The starting design is a 76-residue minibinder with three helices, set against a bacterial heme NO-binding domain-containing protein.

Target: MKGVIFNLLEEVVVDSYGDQTWDDLLDAAHSDGVYTSLGSYDDRDMTRLVSAAGAALELPDDEVLRWFGRHAIPHMVKRWPDYFTAHEHTIPFLRSLNDVIHPEVRKLYTGAYCPHFEFTSPADGSLLIGYRSPRRLCGLAHGFILGSGDHYGEALTVEHVECMHHGSSRCLVAVAAA

Starting binder: ADIRDFRRFFRRFDRILSFFHRDARRLDGEDRREFKRRFRRWYRERVDRFFRLYFGGVNLEPFAFAYAFRFFFFEA

The predicted pose of the binder on its target:
Amino acid sequence: MKGVIFNLLEEVVVDSYGDQTWDDLLDAAHSDGVYTSLGSYDDRDMTRLVSAAGAALELPDDEVLRWFGRHAIPHMVKRWPDYFTAHEHTIPFLRSLNDVIHPEVRKLYTGAYCPHFEFTSPADGSLLIGYRSPRRLCGLAHGFILGSGDHYGEALTVEHVECMHHGSSRCLVAVAAA
Amino acid sequence: ADIRDFRRFFRRFDRILSFFHRDARRLDGEDRREFKRRFRRWYRERVDRFFRLYFGGVNLEPFAFAYAFRFFFFEA
Repeated sequence: MKGVIFNLLEEVVVDSYGDQTWDDLLDAAHSDGVYTSLGSYDDRDMTRLVSAAGAALELPDDEVLRWFGRHAIPHMVKRWPDYFTAHEHTIPFLRSLNDVIHPEVRKLYTGAYCPHFEFTSPADGSLLIGYRSPRRLCGLAHGFILGSGDHYGEALTVEHVECMHHGSSRCLVAVAAA
Repeated sequence: ADIRDFRRFFRRFDRILSFFHRDARRLDGEDRREFKRRFRRWYRERVDRFFRLYFGGVNLEPFAFAYAFRFFFFEA
């Protein structure tokens, strides 16, 4: 896992609860907290940090992940504002992300497979997002969508139409304006 | 730049990390936490600066964004 994810988690925790809380999570997770943006680190560090946060907040890991995904958006906006200011509304922003991800992955990994979101646009203006989540951490995607709505000032509904946790071959999420 | 260049770059910091772990073990309580907090902030900023110099003319912020976004949907 790249260090940028740990840096975002630190920013969310410090912004919400302060440096002391982040230090407590690092101690509980047996992590020194030394993460650089493009450095590679063990995925188990993230698992331990999420479990530590879940224990501290008395929340299931999925709810911690939803909280993280939602509150990561303001920090992503601060670091990479142009990706967000290119759009005025959440659904157009989410739809554009295939065009962003695919070229950047190819720059660093010649011939690498880059998974796409399967976007379907019903006539009612909603968005259907089909994707695979091998770790079955649907909370992150849900949180990210809600956080994107918060950024654009739009209340969204997120419905899990198909879920790999329930034996489906993919995740299918319906996003609509509330 | 490719994945082999990243590994070679990050190995340059192994000695600094070794000194950090040694010095952290000699502290306790809040002194150790403060030392660790100062070091991780310093290390992140210094490594990011040297990364940009080492890979000069390559803007990797688009990759960091694409990776972070991909994580929330595919690594999740």

Residues below belong to the binder unless marked as the target's. Helices 1 and 2 cover the target loop from Asp32 to Gly39, and helix 2 presents arginines to an acidic target patch including Asp19, Asp23, Asp24 and Asp27. Helix 3, rich in phenylalanine, reaches into a hydrophobic pocket lined by target Met76, Trp80, Leu140 and Phe144. All structures and changes in binding described here come from computation, not measurement.

The first variant changes arginine 37 to aspartate and phenylalanine 51 to threonine. Predicted affinity decreases sharply. Position 37 loses its salt bridge to target Asp23, Thr51 only grazes target Leu38, and Arg33 loses its bridges to target Asp24 and Asp27. Charge repulsion and poorer packing could both contribute.

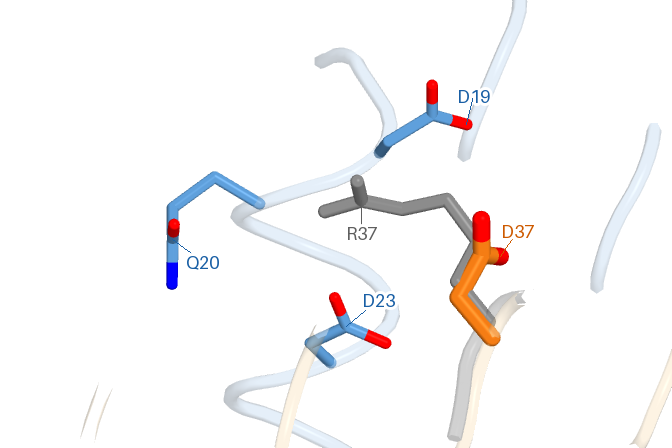
Arginine 37 to aspartate, with the old side chain gray, the new one orange, and target Asp19, Gln20 and Asp23 blue. Each close-up shows one of several predicted models, with close polar atoms joined by dashes; only those that persist from model to model count as bonds in the text.

Changing leucine 17 to histidine and glutamate 30 to tyrosine is predicted to weaken binding greatly. Neither position has much target contact before or after. The effect may be indirect, since Phe20 and Phe39 lose target Val34, and His21 loses target Asp32.

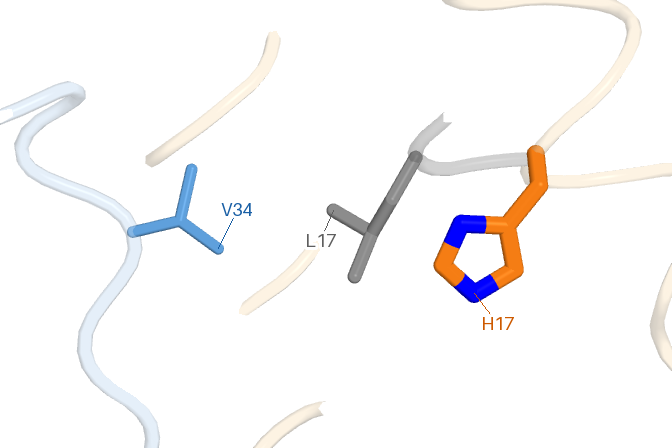
Leucine 17 to histidine, near target Val34.

Next come phenylalanine 55 to methionine and alanine 64 to leucine, and predicted affinity increases. Position 55 stays off the interface. Where Ala64 touches only target Trp80, Leu64 also reaches target Val4, Ser37 and Leu38, plausibly filling spare room, although neither mutation is tested alone. Both enter the working design, the best so far and the basis for subsequent variants.

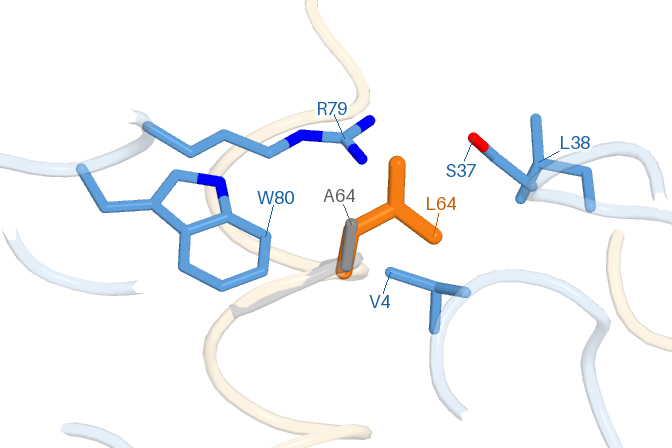
Alanine 64 to leucine, among target Val4, Ser37, Leu38 and Trp80.

With phenylalanine 65 to methionine and arginine 70 to leucine, binding is predicted to weaken. Met65 keeps target Trp80, Tyr83 and Val100 but loses target Met76, Phe84 and Leu97, suggesting that it fills the pocket less well than a ring. Leu70 meanwhile trades a hydrogen bond to target Tyr109 for contact with target Ile101 and Val105.

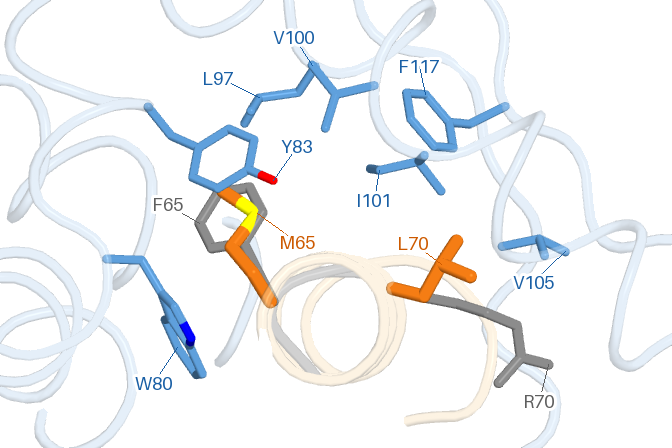
Phenylalanine 65 to methionine and arginine 70 to leucine, with target Trp80, Tyr83, Ile101 and Val105.

Mutating phenylalanine 71 to proline and phenylalanine 73 to leucine leaves predicted affinity about the same. Position 71 lets go of target Met1 and Ile5, while position 73 leaves the pocket around target Phe144 for target Pro115. Phe69 gains packing, but the contacts do not fully explain this tolerance.

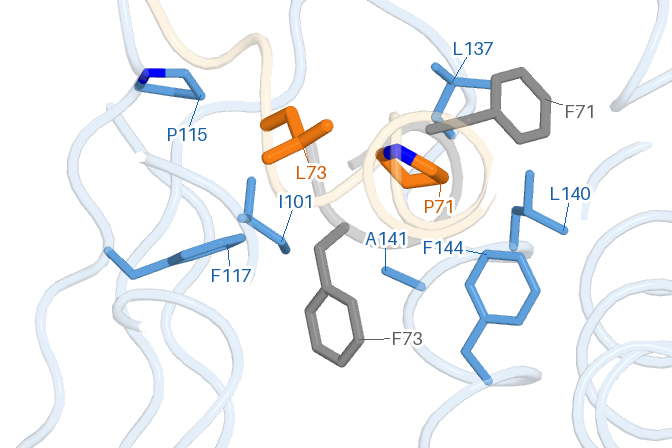
Phenylalanine 71 to proline and phenylalanine 73 to leucine, near target Pro115, Leu140 and Phe144, with the old binder overlaid on the new pose.

Phenylalanine 10 to asparagine, paired with phenylalanine 51 to leucine, decreases predicted affinity. Leu51 still rests against target Leu38, whereas Asn10 gives up the ring's contact with target Leu38 and Gly39. Reduced coverage of this loop is a possible cause.

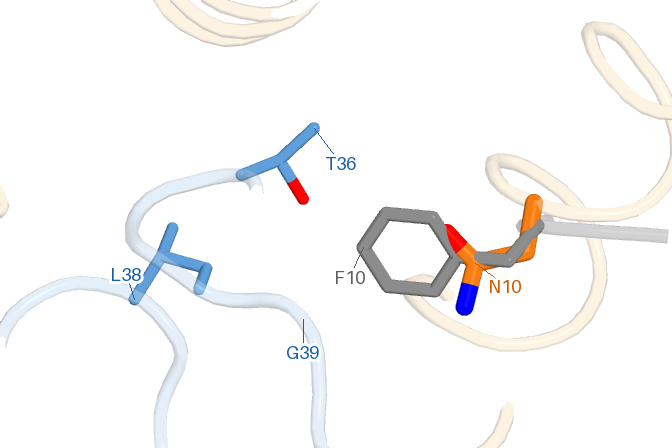
Phenylalanine 10 to asparagine, beside target Thr36, Leu38 and Gly39.

Another variant takes phenylalanine 63 to methionine and tyrosine 67 to lysine, with little change in predicted binding. Met63 only brushes target Leu38. Lys67 stays against target Lys2 but loses the hydrogen bond to its backbone and the packing against target Val4 and Ile5. These aromatic contacts appear dispensable here.

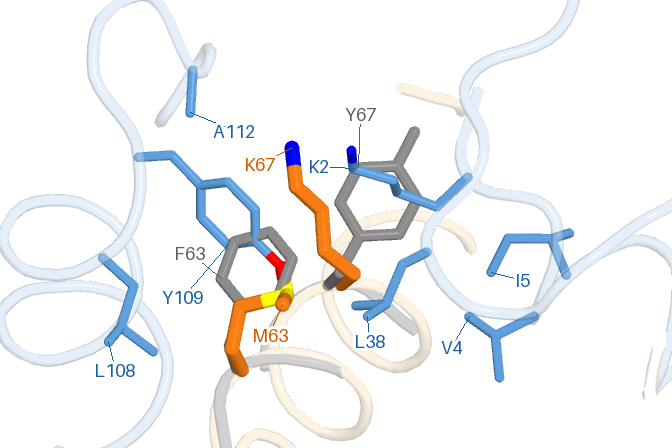
Phenylalanine 63 to methionine and tyrosine 67 to lysine, with target Lys2, Val4, Ile5 and Leu38.

After mutation of arginine 37 to alanine and glutamate 61 to aspartate, predicted affinity holds steady. Their respective salt bridges to target Asp23 and Arg79 disappear, though Asp61 still touches target Trp80. Losing the Arg37 bridge is therefore unlikely to explain the first variant by itself.

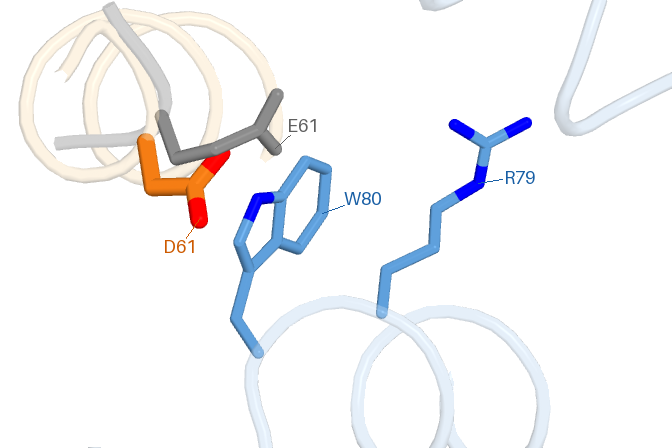
Glutamate 61 to aspartate, beside target Arg79 and Trp80.

Changing phenylalanine 51 to isoleucine and phenylalanine 74 to glutamine makes no appreciable difference to predicted binding. Ile51 preserves hydrophobic contact with target Leu38. Gln74 keeps target Pro115 and loses target Phe117, so neither position seems to require a ring.

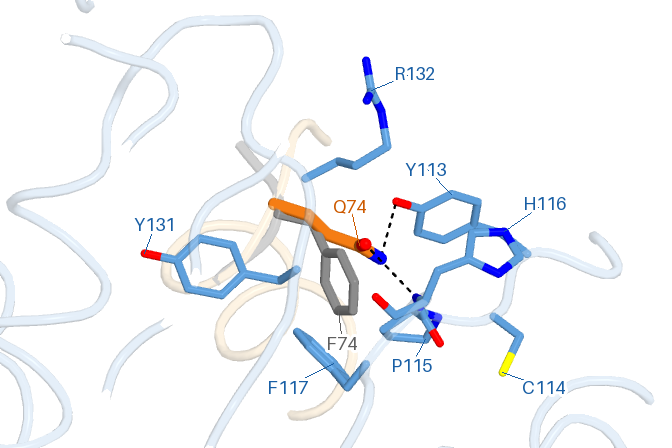
Phenylalanine 74 to glutamine, near target Pro115 and Phe117.

Arginine 37 to histidine with arginine 70 to phenylalanine is predicted to weaken binding substantially. His37 hydrogen-bonds to target Asp23 in place of the salt bridge, and Phe70 exchanges a hydrogen bond for broader packing around target Tyr109. Elsewhere, Arg33 loses its salt bridges and Arg40 its bridge to target Glu10, suggesting a wider loss of charge pairing.

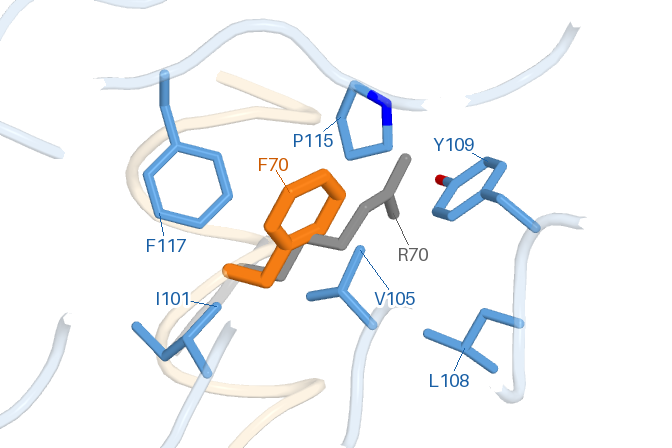
Arginine 70 to phenylalanine, among target Val105, Tyr109, Pro115 and Phe117.

The next mutations are arginine 33 to histidine and valine 47 to glutamine. Predicted affinity decreases steeply. Histidine, shorter and mostly neutral, touches target Asp23 but forms no bridges to target Asp24 and Asp27. Gln47 gains a hydrogen bond to the backbone of target Ser37 as Asp48 loses its own. Either change could be costly.

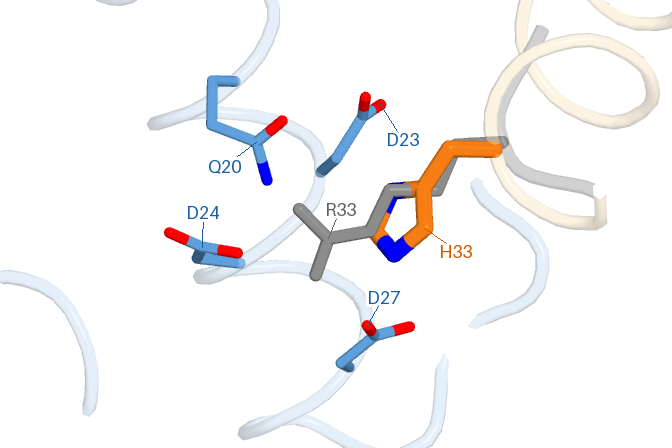
Arginine 33 to histidine, facing target Asp23, Asp24 and Asp27.

Phenylalanine 10 to histidine and tyrosine 67 to glutamate together leave predicted binding essentially unchanged. His10 loses target Leu38 and Gly39, and Glu67 retains only target Lys2. Phe6 picks up target Gly39, which may compensate.

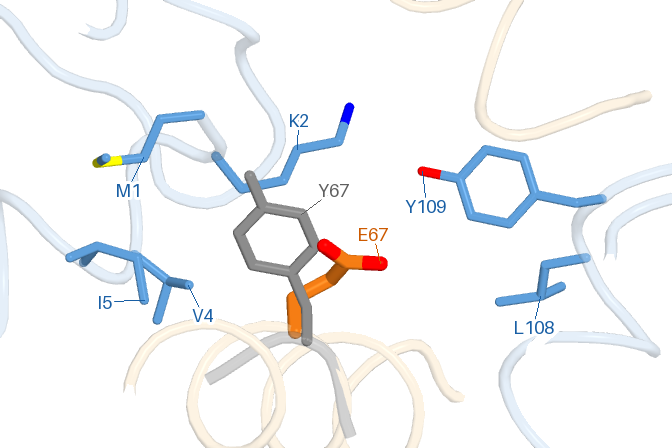
Tyrosine 67 to glutamate, near target Lys2, Val4 and Ile5.

Changing aspartate 48 to leucine and phenylalanine 74 to aspartate is predicted to strengthen binding. Leu48 replaces hydrogen bonds to target Ser37 with hydrophobic contact against target Leu38. Position 74 leaves target Pro115 and Phe117, and its new carboxylate forms a salt bridge with target Arg135 and hydrogen bonds to that residue's backbone and target Ser133. Each side chain suits its partners, so either could account for the gain. Both join the working design.

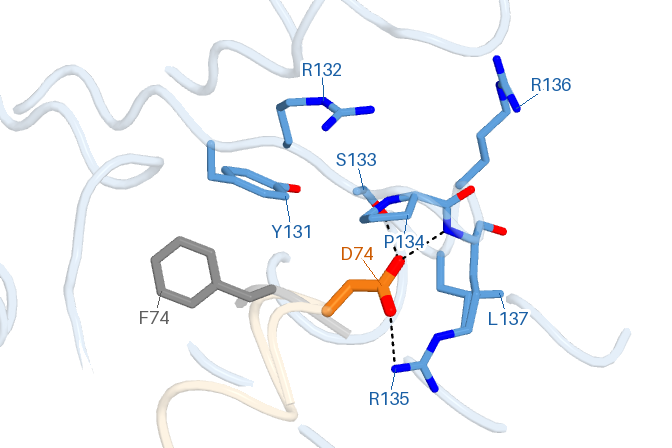
Phenylalanine 74 to aspartate, beside target Ser133 and Arg135.

With arginine 70 to asparagine and phenylalanine 72 to glutamate, predicted affinity decreases. Position 70 makes only glancing contact either way. Phe72 sits among target Phe68, Met76, Leu140 and Phe144, but Glu72 turns to target Tyr131, Ser133 and Arg135, and the binder shifts. The new polar bonds apparently do not repay the lost burial.

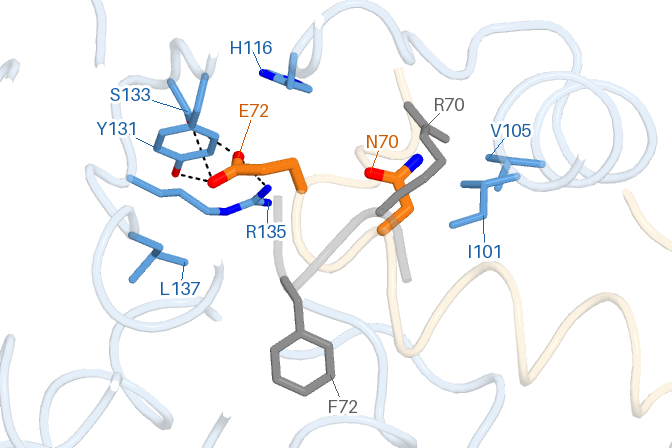
Arginine 70 to asparagine and phenylalanine 72 to glutamate, near target Ile101, Tyr131 and Arg135, with the old binder overlaid on the new pose.

Mutating arginine 4 to tyrosine and phenylalanine 10 to leucine keeps predicted affinity roughly level. Position 4 has little contact to lose. Leu10 only skims the target loop, but Phe6 settles against target Thr36, Leu38 and Gly39, again perhaps standing in for Phe10.

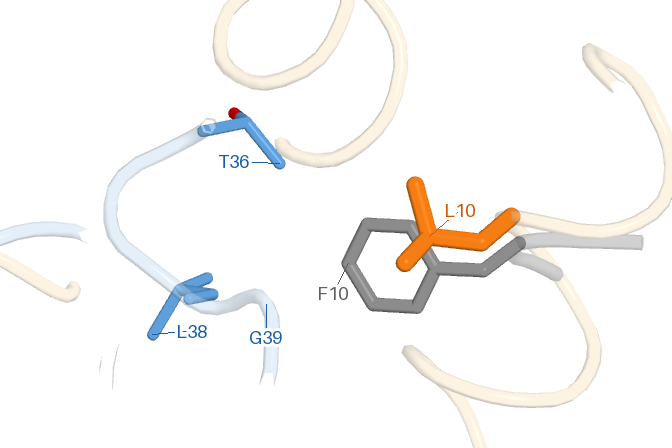
Phenylalanine 10 to leucine, beside target Thr36, Leu38 and Gly39.

Phenylalanine 72 to glutamate, now with glutamate 75 to histidine, is predicted to weaken binding. Glu72 again abandons the pocket for target Ser133 and Arg135, while His75 loses target His116 and Phe117. The repeated result suggests that position 72 prefers a hydrophobic side chain, although neither variant isolates it.

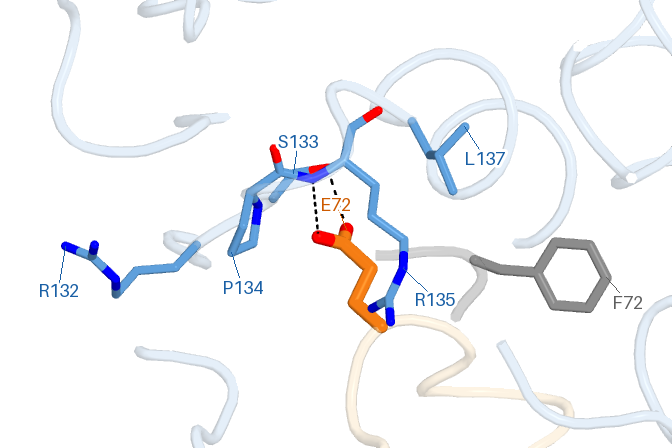
Phenylalanine 72 to glutamate, near target Ser133 and Arg135, with the old binder overlaid on the new pose.

For phenylalanine 51 to leucine with arginine 70 to tyrosine, predicted binding is much the same. Leu51 keeps target Leu38, though Leu48 loses it. Tyr70 lies against target Ile101, Val105, Pro115 and Phe117, so added contact need not bring a net gain.

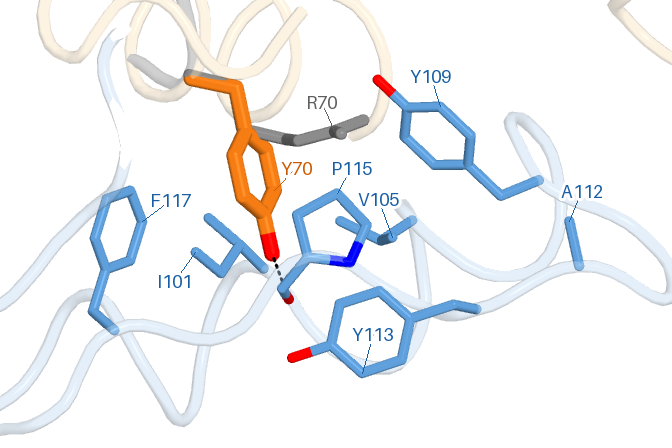
Arginine 70 to tyrosine, among target Ile101, Val105, Pro115 and Phe117.

Changing glutamate 30 to arginine and arginine 44 to isoleucine greatly decreases predicted affinity. Position 30 has no lasting contact in either form. Ile44 loses the arginine's salt bridge to target Glu11 and its contacts with target Asn7 and Thr36. The binder shifts and Phe20 leaves the target loop, so this pair may disturb how helices 1 and 2 are seated.

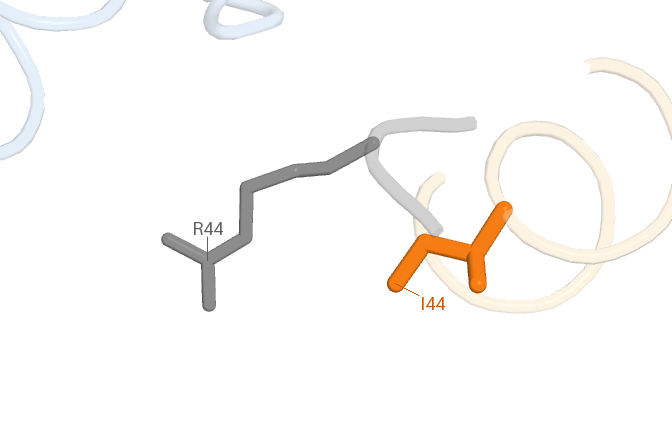
Arginine 44 to isoleucine, with the old binder overlaid on the new pose and no target residue close enough to draw.

The best design overall carries aspartate 48 to leucine, phenylalanine 55 to methionine, alanine 64 to leucine and phenylalanine 74 to aspartate. It is predicted to bind far more strongly than the start, and its interface is modelled with confidence.

Final binder: ADIRDFRRFFRRFDRILSFFHRDARRLDGEDRREFKRRFRRWYRERVLRFFRLYMGGVNLEPFLFAYAFRFFFDEA

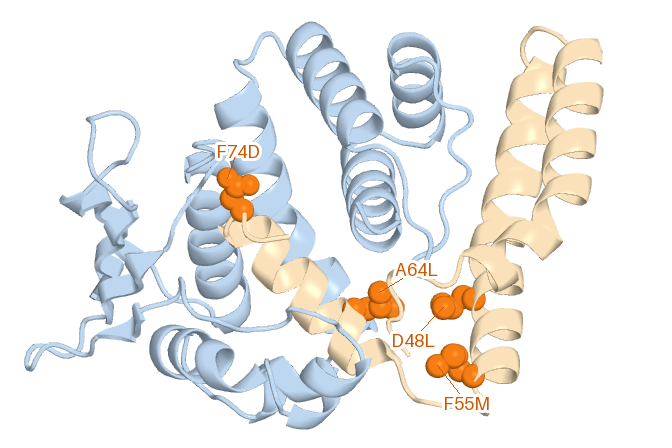
The final complex, with the target pale blue, the binder pale orange and the side chains that differ from the start as orange spheres.

For this target, the predictions favor large hydrophobic side chains in the pocket, particularly Phe65 and Phe72, with leucine at 64 reaching between target Trp80 and Leu38. They favor nonpolar cover for the target loop: Phe20 and Phe39 against target Val34, Val47 against target Thr36, and Leu48 plus phenylalanine, leucine or isoleucine at 51 against target Leu38. They also favor complementary charges, with Arg33 and Arg44 facing the target's acidic residues and Asp74 facing target Arg135.

Positions 61, 63, 67, 71 and 73 tolerate the substitutions tried, as does position 10 when Phe6 takes up contact with the loop. Because mutations come in pairs, individual assignments remain inferences, but the predictions argue against glutamate at 72, aspartate or histidine at 37, removing Arg33 or Arg44, and assuming that peripheral positions such as 17 and 30 are free to change.